# An antibody Fv against a Legionella nuclease domain

The starting design is an antibody Fv that lays its heavy-chain loops against a helix of the target and its light chain across the neighbouring strands. The target is a PD-(D/E)XK nuclease domain-containing protein from Legionella. All structures and binding changes here come from computer prediction, with nothing measured at the bench.

Target: MKQGGSYANSSGGVLEGLVEFALTKKGFTVVRYKDWKLNPSSYGEELLLKNVPYEGLYKHASATEFVLMSKAYNLNTRIECKWQQVSGSVDEKLPYLFLNCSEKMMEPHIIILLDGGGAKPGAIEWLRDACEKFNIKEASTSKRKIDLMTHVTHNQF

Starting design: VH: QVQLVQSGAEVKKPGASVKVSCKVSGYSITGLVIHWVRQAPGKGLEWMGGFYSVYGGAIYAQKFQGRVTMTEDTSTDTAYMELSSLRSEDTAVYYCATSKDYSVPSTGFDPWGQGTLVTVSS VL: QSVVTQPPSVSAAPGQKVTISCSGSSSKIGQYSVSWYQQLPGTAPKLLIYDDDERASGIPDRFSGSKSGTSATLGITGLQTGDEADYYCGTYDTRLKELVFGGGTKLTVL

Co-folded model of the target and the binder:
């Protein structure tokens, strides 16, 4: 169900829009997963797929905001966006997010975009450490990695 | 209730430039995405580009790349579209409009300015 | 040249229903969301429908949108003389990576 409405009281979608803006500037095609899956060959090979499903830890349907695919750059990257302006329950959700990233998302590269300023420093540092430990462990095997990005700007893409 | 009010009609000669303004009231322009759409007399709508204040940049339609510049002055909440090297086929009403959200590409435009007629004649 | 096609005109009597189609190659209509605009004579366009089938704020439910395959449709029921206007669809061309509009449809209410 899409949110209908105006800009007036919403900062939602800022982080998602930043990714879309940056990759559009780099020539990627933005397409909804639900449209892409009906005819994948019609969209080319430099894609930013939106709202891409995966099966979560408890076997329920979940989705991330994007999967970035590129033949030219050899990319297959799942992107999860978390925007929080006020401290709250997001801190409790970071371990669950990490477990989904490490155990259920199958892409070789995962990016967690965390911004808005509201997450507690200890929670952010825990997540950063968890990602680093995962990456060290996987470097000699699967070569999968999880990157945490904070204070995101369009120049980082 | 965001409102967009545009500058008045202009008459220009071929080869000149025009800069149309679009003043935002009822909201800060820094929280909006402003697009520009033109309509030649008796013709349909043609998208020219959009300026994303929050990201500090624009995406232009290829037809206008190199001739169009979209900017904002956040201190006056005013967006600008400048079109250079004008030709007679650039005669049109130029509209500014707000994207409904931050999506790229936009899912729709609401509200619209009243339009600015630019006439290019010798 | 627009490759998003609308009929140039449609007409119907007050109280009746019309549909206005917006069609194109699968690379345009079937690939992203469609929006619809009403342009009354001498005025700026006004958003009716966005994201295929969502009504804009203040738009009565006699306006509806749908999309199937490579075609989108604006439906208007209970036609009123004030509905006489030009109607445009808008979408995203994934090859050009640009927003595009259909050529427009003139609705006459007789």
């Amino acid at each position: 169900m899409k949110q209908g409405g105006s800009y007036a009281n919403s900062s939602g979608g800022v982080l998602e829009g930043l990714v879309e803006f940056a990759l559009t500037k780099k020539g990627f095609t933005v397409v909804r997963y639900k449209d892409w899956k009906l005819n994948p060959s019609s969209y080319g090979e430099e894609l930013l797929l939106k709202n891409v499903p995966y099966e979560g830890l408890y076997k329920h349907a979940s989705a991330t905001e994007f999967v970035l695919m590129s033949k030219a750059y050899n990319l297959n990257t799942r992107i999860e966006c978390k925007w929080q302006q006020v401290s709250g329950s997001v801190d409790e959700k970071l371990p669950y997010l990490f477990l989904n990233c490490s155990e259920k998302m199958m892409e070789p590269h995962i990016i967690i975009l965390l911004d808005g300023g509201g997450a507690k420093p200890g929670a952010i540092e825990w997540l950063r450490d968890a990602c680093e430990k995962f990456n060290i462990k996987e470097a000699s095997t699967s070569k999968r990695k999880i990157d945490l990005m904070t204070h995101v700007t369009h120049n980082q893409f | 209730q965001v409102q967009l009010v545009q500058s008045g009609a202009e008459v220009k000669k071929p080869g000149a430039s025009v800069k149309v303004s679009c003043k935002v009231s009822g909201y800060s322009i820094t929280g909006l995405v402003i697009h520009w759409v033109r309509q030649a007399p008796g013709k349909g709508l043609e998208w020219m580009g959009g300026f994303y204040s929050v990201y500090g940049g624009a995406i232009y339609a290829q037809k206008f790349q190199g001739r169009v510049t979209m900017t904002e002055d956040t201190s006056t909440d005013t967006a600008y579209m400048e079109l250079s090297s004008l030709r007679s086929e650039d005669t049109a009403v130029y509209y500014c409009a707000t994207s409904k959200d931050y999506s790229v590409p936009s899912t729709g435009f609401d509200p619209w300015g009243q339009g600015t007629l630019v006439t290019v004649s010798s | 040249q627009s490759v998003v096609t609308q009929p140039p005109s449609v007409s119907a009597a007050p109280g009746q229903k019309v549909t206005i189609s917006c069609s194109g190659s699968s690379s345009k209509i079937g690939q992203y969301s469609v929006s619809w605009y009403q342009q009354l004579p001498g005025t700026a366009p006004k958003l009716l429908i966005y994201d295929d089938d969502e009504r804009a704020s203040g738009i009565p439910d006699r306006f509806s949108g749908s999309k199937s395959g490579t075609s989108a449709t604006l439906g208007i029921t209970g036609l009123q003389t004030g509905d006489e206007a030009d109607y445009y669809c808008g979408t995203y061309d994934t090859r050009l990576k640009e927003l595009v509009f259909g050529g427009g449809t003139k609705l006459t209410v007789l």

Numbering runs sequentially along each chain. Antibody residues are marked heavy or light, and unmarked residues are the target's.

Heavy Y55 lies against G17, L18 and F21 and hydrogen-bonds to the backbone of V14 and L18. Heavy Y52, I59 and V104 also gather around F21, while heavy Y27, L32 and Y102 meet Y7. Light Y32 rests on R32, which forms a salt bridge with light D52. Each mutant is compared with the parent sequence, the best design so far.

## The heavy-chain loops and the helix

Heavy G57 grazes F21, heavy D101 grazes Y7, and light Y50 has no lasting target contact. Do heavy G57Y, heavy D101E and light Y50Q reduce affinity?

Yes, predicted affinity falls sharply, and the mutant has no reliable placement. A ring in place of glycine may crowd F21, though any of the three substitutions could be responsible.

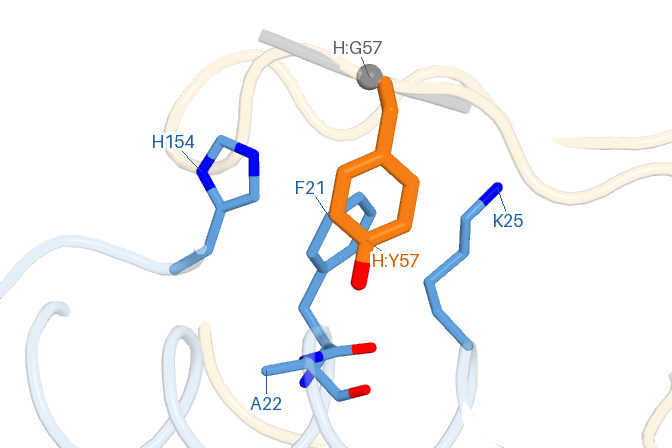
Heavy G57Y overlaid on the parent's pose near F21, K25 and H154, with the old side chain gray, the new one orange and target residues blue. Throughout, dashed lines are the polar contacts of just the one model drawn; the text goes by what most predictions agree on, which may be fewer bonds.

Heavy Y102 rests on Y7, G13 and V14, and light G30 brushes D35 and Y43. Are heavy Y102M, light G30N and light Y50T a help, a hindrance, or neither?

A large predicted hindrance, leaving the docking uncertain. Methionine may be a poor stand-in for a flat ring. Both mutants so far also replace light Y50, which could support the Fv's own structure.

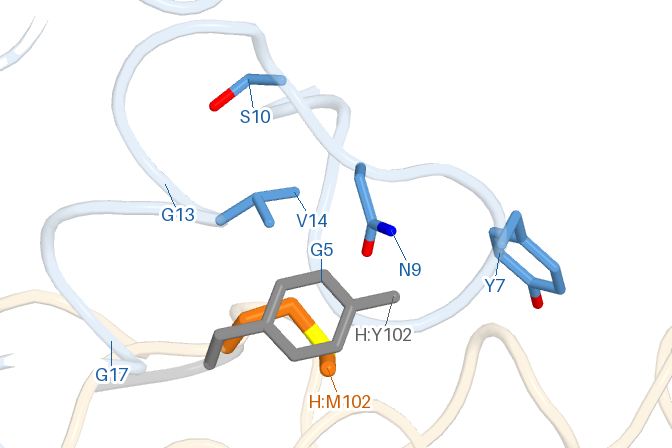
Heavy Y102M beside target Y7, G13 and V14.

Heavy Y52 touches F21, heavy Y55 lies along the helix, and light T94 touches T29. Is binding enhanced by heavy Y52F, heavy Y55K and light T94I?

No, modelled binding is greatly diminished, with no trustworthy pose. One plausible cause is that lysine brings a charge to a largely nonpolar patch while giving up tyrosine's ring and hydroxyl.

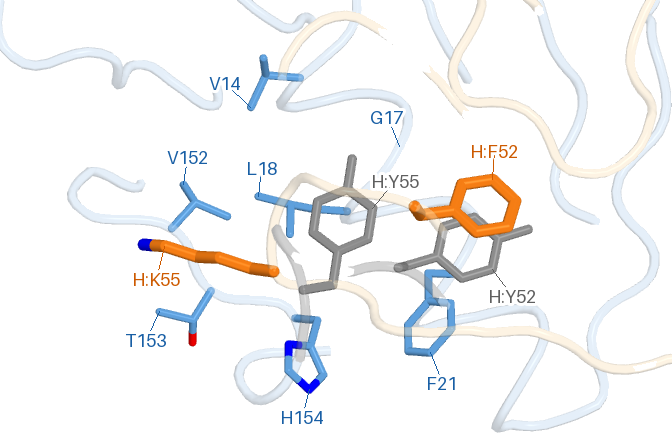
Heavy Y55K and Y52F near target V14, L18 and F21.

Heavy L32 sits against Y7, and heavy V54, next to heavy Y55, just reaches V14. What's the verdict on heavy L32W, V54Y and Y55E?

Very unfavourable in the prediction, which cannot settle on a complex. The opposite charge at heavy 55 offers no rescue, although two new bulky rings cloud the interpretation.

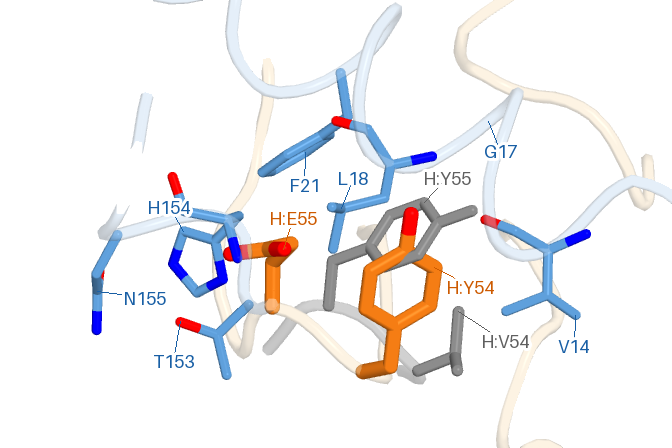
Heavy Y55E and V54Y overlaid on the parent's pose near target V14, L18 and F21.

Heavy S103 lies at the edge of E20 and K50, and heavy Y52 contacts F21. Suppose we need a binder at least as good as the parent. Does heavy Y52F with S103T clear that bar?

No, it is predicted to fall far short, and its position is unresolved. Removing a hydroxyl and adding a methyl look mild, but at least one seems poorly tolerated. The contacts do not say which.

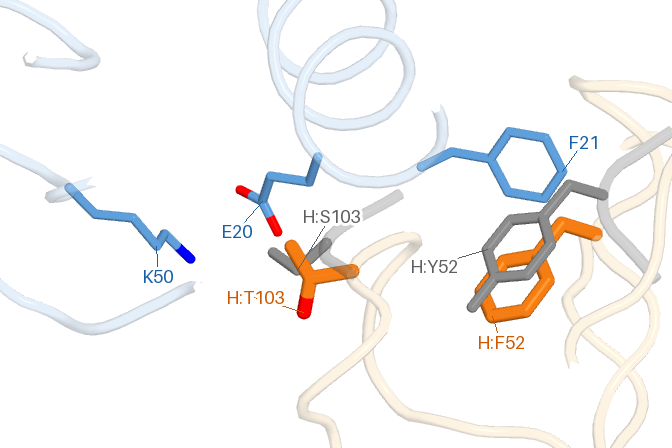
Heavy S103T and Y52F with target E20, F21 and K50.

## The light-chain loops and CDR-H3

Light S33 skims R32, light E54 makes no regular contact, and light T94 rests on T29. Do light S33D, E54K and T94S reduce affinity?

No, computed affinity increases, and this mutant becomes the parent. Light S94 only brushes T29 and Y43, while light D33 and K54 have no stable partners. The pose moves: heavy S103 gains a hydrogen bond to E20, and light Q31 touches D35 and bonds to R32 through its backbone. The light D52 salt bridge and a bond from light Y32 to K50 disappear. The benefit may come from this reseating.

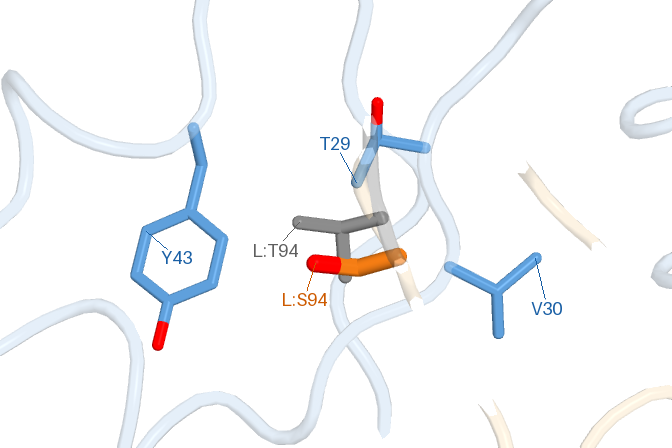
Light T94S near target T29, V30 and Y43.

Heavy K100 grazes A8 and N9, and heavy Y102 now leans on V14. Do heavy K100V and Y102S help, hinder, or neither?

They are predicted to hinder severely, and no dependable arrangement emerges. Serine is probably too small to cover V14, consistent with a need for the ring at heavy 102, though heavy K100V may contribute.

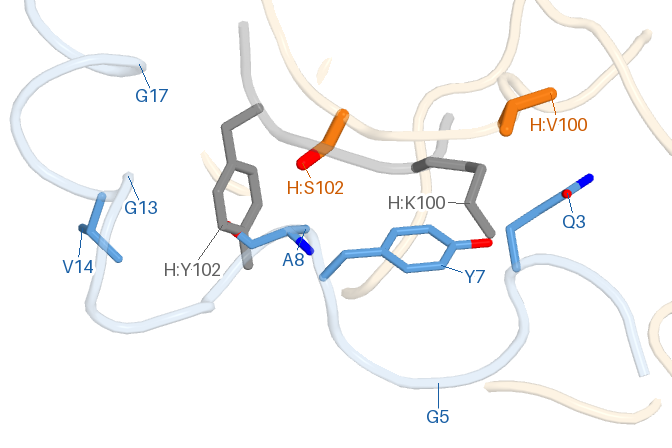
Heavy K100V and Y102S near target Y7, A8 and V14.

Heavy Y55 still bonds to the helix backbone, heavy T98 has no steady partner, and heavy K100 skims A8 and N9. Is binding enhanced by heavy Y55W, T98N and K100R?

No, expected binding drops steeply, without a credible pose. Tryptophan is aromatic, but larger and missing the hydroxyl. Like the charged replacements, it suggests that tyrosine's particular fit matters, though none is tested alone.

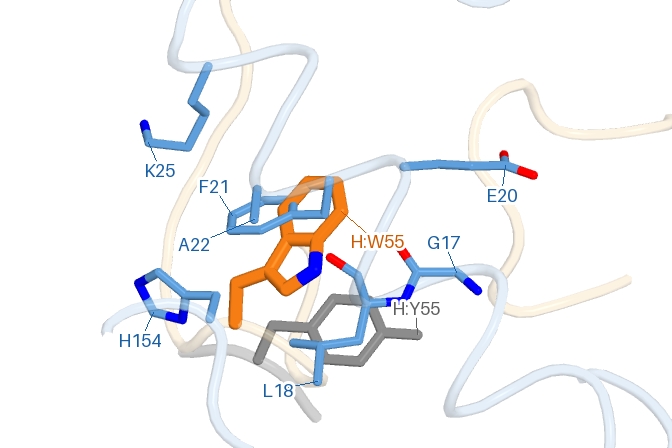
Heavy Y55W overlaid on the parent's pose near target G17, L18 and F21.

Heavy D101 barely reaches A8, and heavy P105 sits on V30. What's the verdict on heavy D101S and P105F?

Unfavourable, with weaker predicted binding. Heavy S101 brushes G5 and S6, and heavy F105 covers E20 as well as V30. But the Fv shifts, breaking hydrogen bonds from heavy Y55 to V14, heavy V104 to E20 and light Q31 to R32. The large ring may be levering the partners apart.

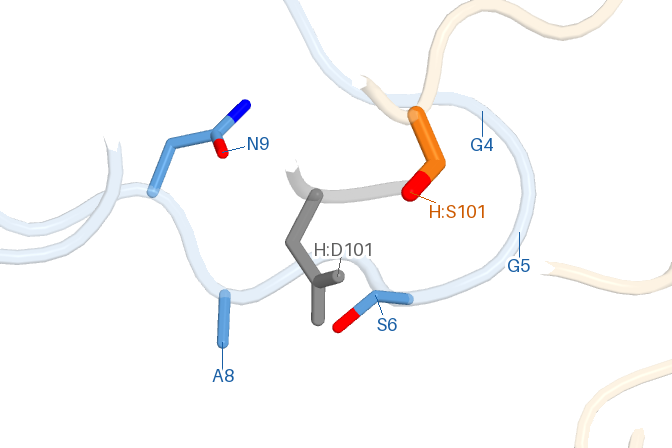
Heavy D101S near target G5, S6 and A8.

## Along the V30 to R32 strand

Light Q31 touches D35, hydrogen-bonds to Y43 and binds R32 through its backbone. Heavy I34 has no persistent contact. Does heavy I34T with light Q31A at least match the parent?

Yes, it is predicted to surpass it, and it takes over as parent. Alanine gives up the Y43 bond but keeps the other contacts, and light D33 now forms a salt bridge with R32. Heavy T34 stays off the target. A shorter side chain at light 31 may let the loop settle so that the charges pair.

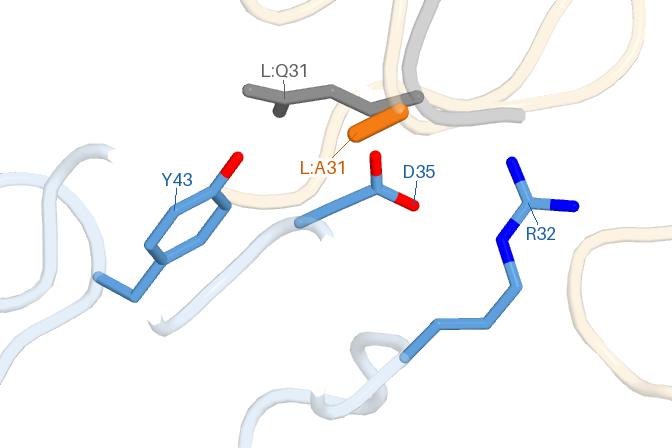
Light Q31A with target R32, D35 and Y43.

Heavy P105 contacts V30, while heavy T30 and light D52 have no regular partners. Do heavy T30S, heavy P105T and light D52N reduce affinity?

No, modelled affinity rises, and all three are carried forward. Heavy T105 still meets V30, and the other two remain unengaged. The pose adjusts, and heavy V104 leaves T24. Threonine is compact enough to fill proline's role, but the contacts do not explain the gain.

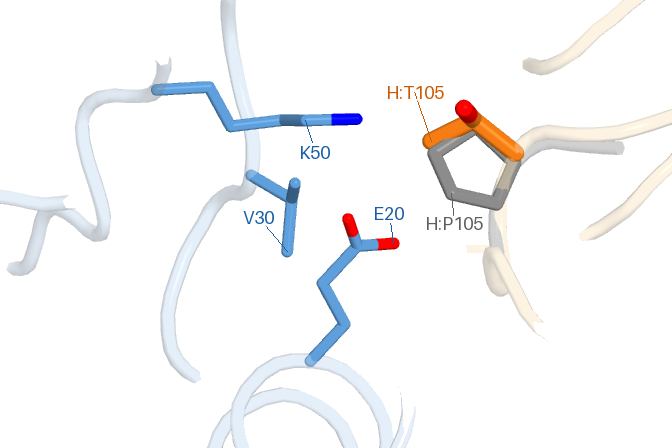
Heavy P105T near target E20, V30 and K50.

Heavy S103 hydrogen-bonds to E20. Light Y32 lies on V30 and V31 and bonds to the V30 backbone. Are heavy S103N and light Y32F a help, a hindrance, or neither?

A hindrance, by prediction. Heavy N103 keeps the E20 bond, and light F32 extends its contacts to R32 and K50 but loses its bond to V30. As the Fv moves, heavy T105 bonds to E20 and light S94 to V30, while light K28 releases S42. The new contacts apparently do not repay the losses, perhaps chiefly that of the tyrosine hydroxyl.

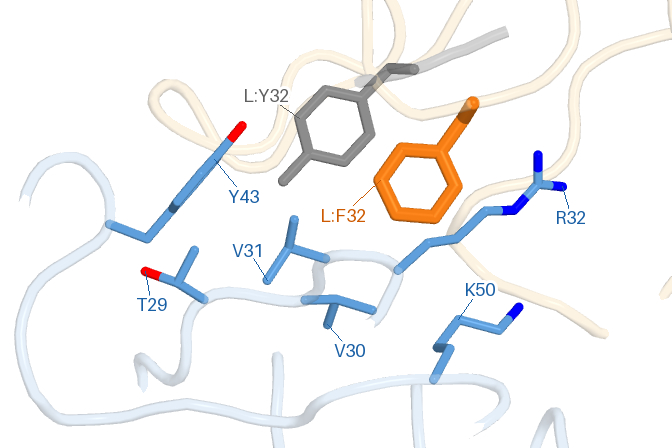
Light Y32F near target V30, V31, R32 and K50.

Light A31 meets R32 and D35, light D33 pairs with R32, and heavy S30 has no steady contact. Is binding enhanced by the reversions heavy S30T, light A31Q and light D33S?

No, computed binding is diminished. Glutamine regains its Y43 bond and heavy T30 grazes S6, but the salt bridge is gone, and in the shifted pose light K28 leaves S42 and Y43. Those losses seem to outweigh the recovered bond.

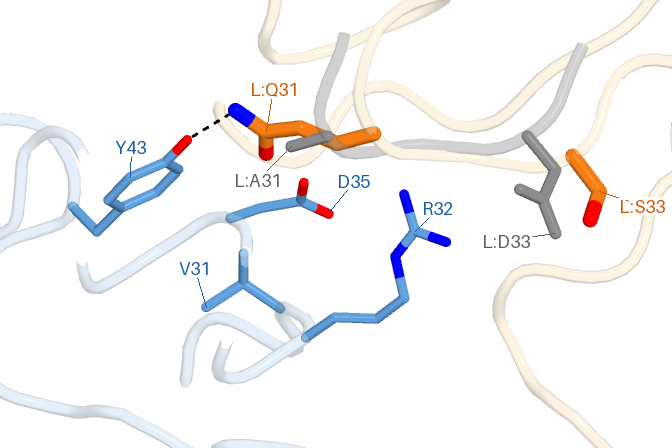
Light A31Q and D33S with target R32, D35 and Y43.

## Around F21 and the interface rim

Heavy G57 skims F21, heavy I59 rests on F21 and T24, and heavy S103 bonds to E20. What's the verdict on heavy G57R, I59T and S103W?

Strongly unfavourable in the model, with no convincing fit. Two small residues become very large, and threonine offers F21 less nonpolar surface than isoleucine. Any of these could disrupt the packing.

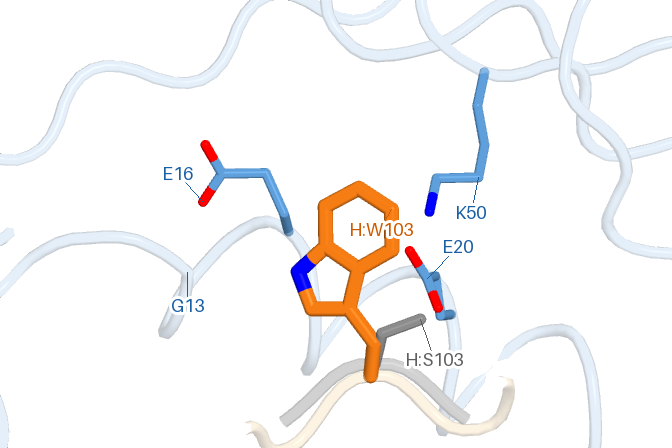
Heavy S103W overlaid on the parent's pose near target E16, E20 and K50.

Heavy G31, T34 and G56 make no sustained contact with the target. Do heavy G31K, T34I and G56N meet the parent's standard?

Yes, they roughly match it in the prediction, so the parent stays. Heavy K31 just reaches A8, the others stay clear, and light K28 loses its S42 bond. Restoring isoleucine at no evident cost hints that light Q31A mattered more than heavy I34T earlier.

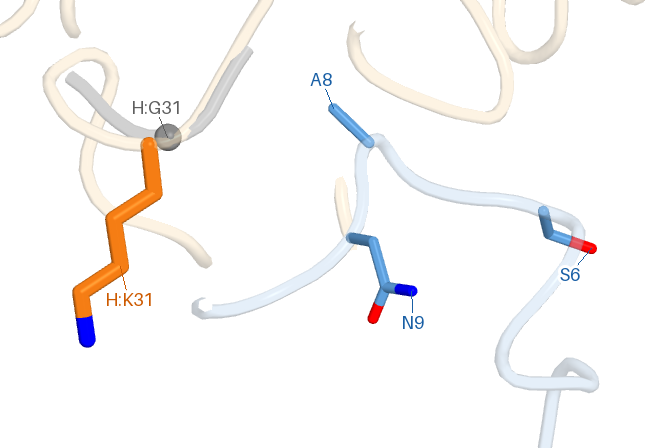
Heavy G31K near target S6, A8 and N9.

Heavy G57 is at the edge of F21, and heavy T105 lies on V30. Do heavy G57S and T105G reduce affinity?

Yes, predicted affinity decreases. Heavy S57 contacts F21 and bonds to K25, but heavy G105 lets go of V30. The Fv shifts, bringing heavy V104 onto V30 and light S26 to S42 and Y43, while heavy Y55 loses H154, heavy I59 loses T24 and heavy Y102 loses V14. Even serine may crowd heavy 57, or glycine may leave CDR-H3 too loose.

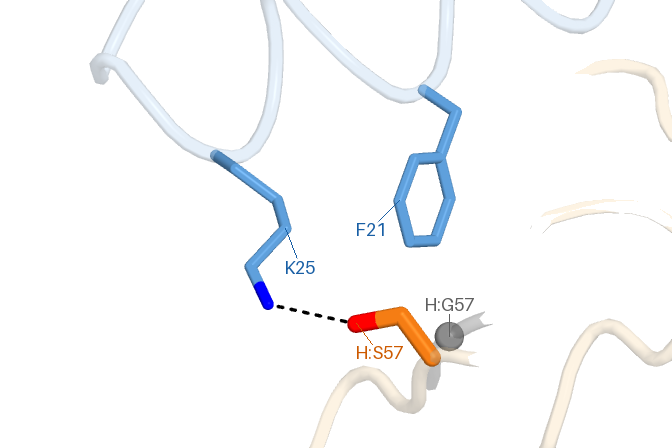
Heavy G57S with target F21 and K25.

Light Y32 holds V30 and V31, light D33 pairs with R32, and light Y92 brushes T24 and V30. Do light Y32S, D33N and Y92F help, hinder, or neither?

They hinder greatly, the prediction says. Light S32 merely grazes R32 and D35, light N33 reduces the salt bridge to a hydrogen bond, and light F92 skims V30. The pose slides, and light K28 leaves S42 and Y43. New bonds, including those from heavy S103 and T105 to K50, seem unable to replace the ring and the charge.

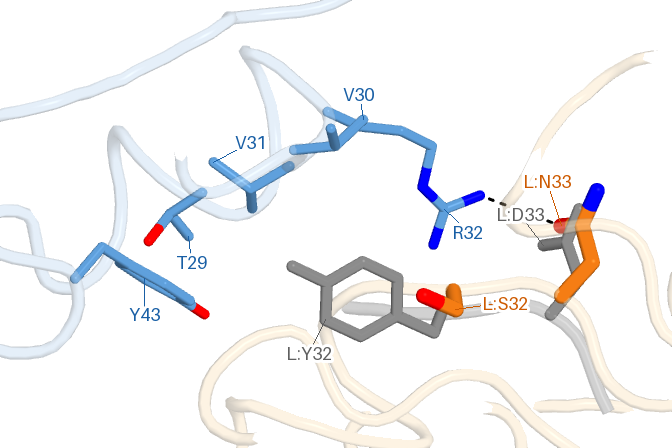
Light Y32S and D33N near target V30, V31 and R32.

## The whole interface

The best design carries heavy T30S, I34T and P105T with light Q31A, S33D, D52N, E54K and T94S. It is predicted to bind far better than the start, with a confidently modelled interface that no longer includes the early packing on Y7.

Final design: VH: QVQLVQSGAEVKKPGASVKVSCKVSGYSISGLVTHWVRQAPGKGLEWMGGFYSVYGGAIYAQKFQGRVTMTEDTSTDTAYMELSSLRSEDTAVYYCATSKDYSVTSTGFDPWGQGTLVTVSS VL: QSVVTQPPSVSAAPGQKVTISCSGSSSKIGAYDVSWYQQLPGTAPKLLIYDNDKRASGIPDRFSGSKSGTSATLGITGLQTGDEADYYCGTYDSRLKELVFGGGTKLTVL

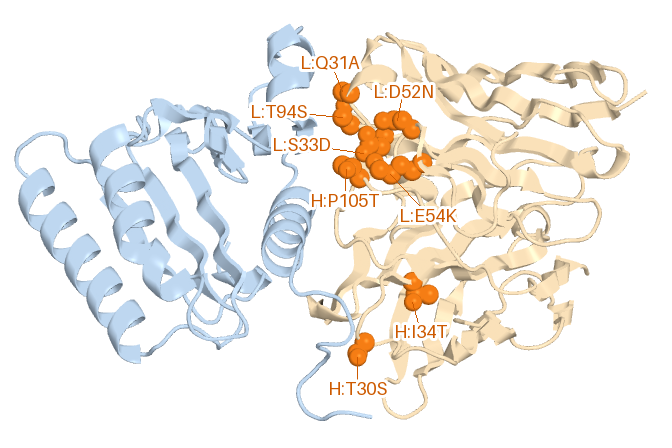
The final complex, with the target pale blue, the binder pale orange and side chains that differ from the start as orange spheres.

What does this target want? Since substitutions always come in groups, each preference is an inference. On the helix, the predictions favor tyrosine at heavy 55, providing both a ring and hydrogen bonds to the target backbone. They favor heavy Y52, I59 and V104 around F21, heavy Y102 over V14, and a small serine at heavy 103 for E20.

Along the strand, they favor a compact side chain such as threonine at heavy 105 and tyrosine at light 32, both against V30. Alanine at light 31 and aspartate at light 33 suit R32, with light K28 reaching S42 and Y43.

They discourage replacing those tyrosines, enlarging heavy 57 or 103, putting phenylalanine or glycine at heavy 105, and removing the charge at light 33. New contacts are no guarantee of better predicted binding when the Fv gives up established ones to make them.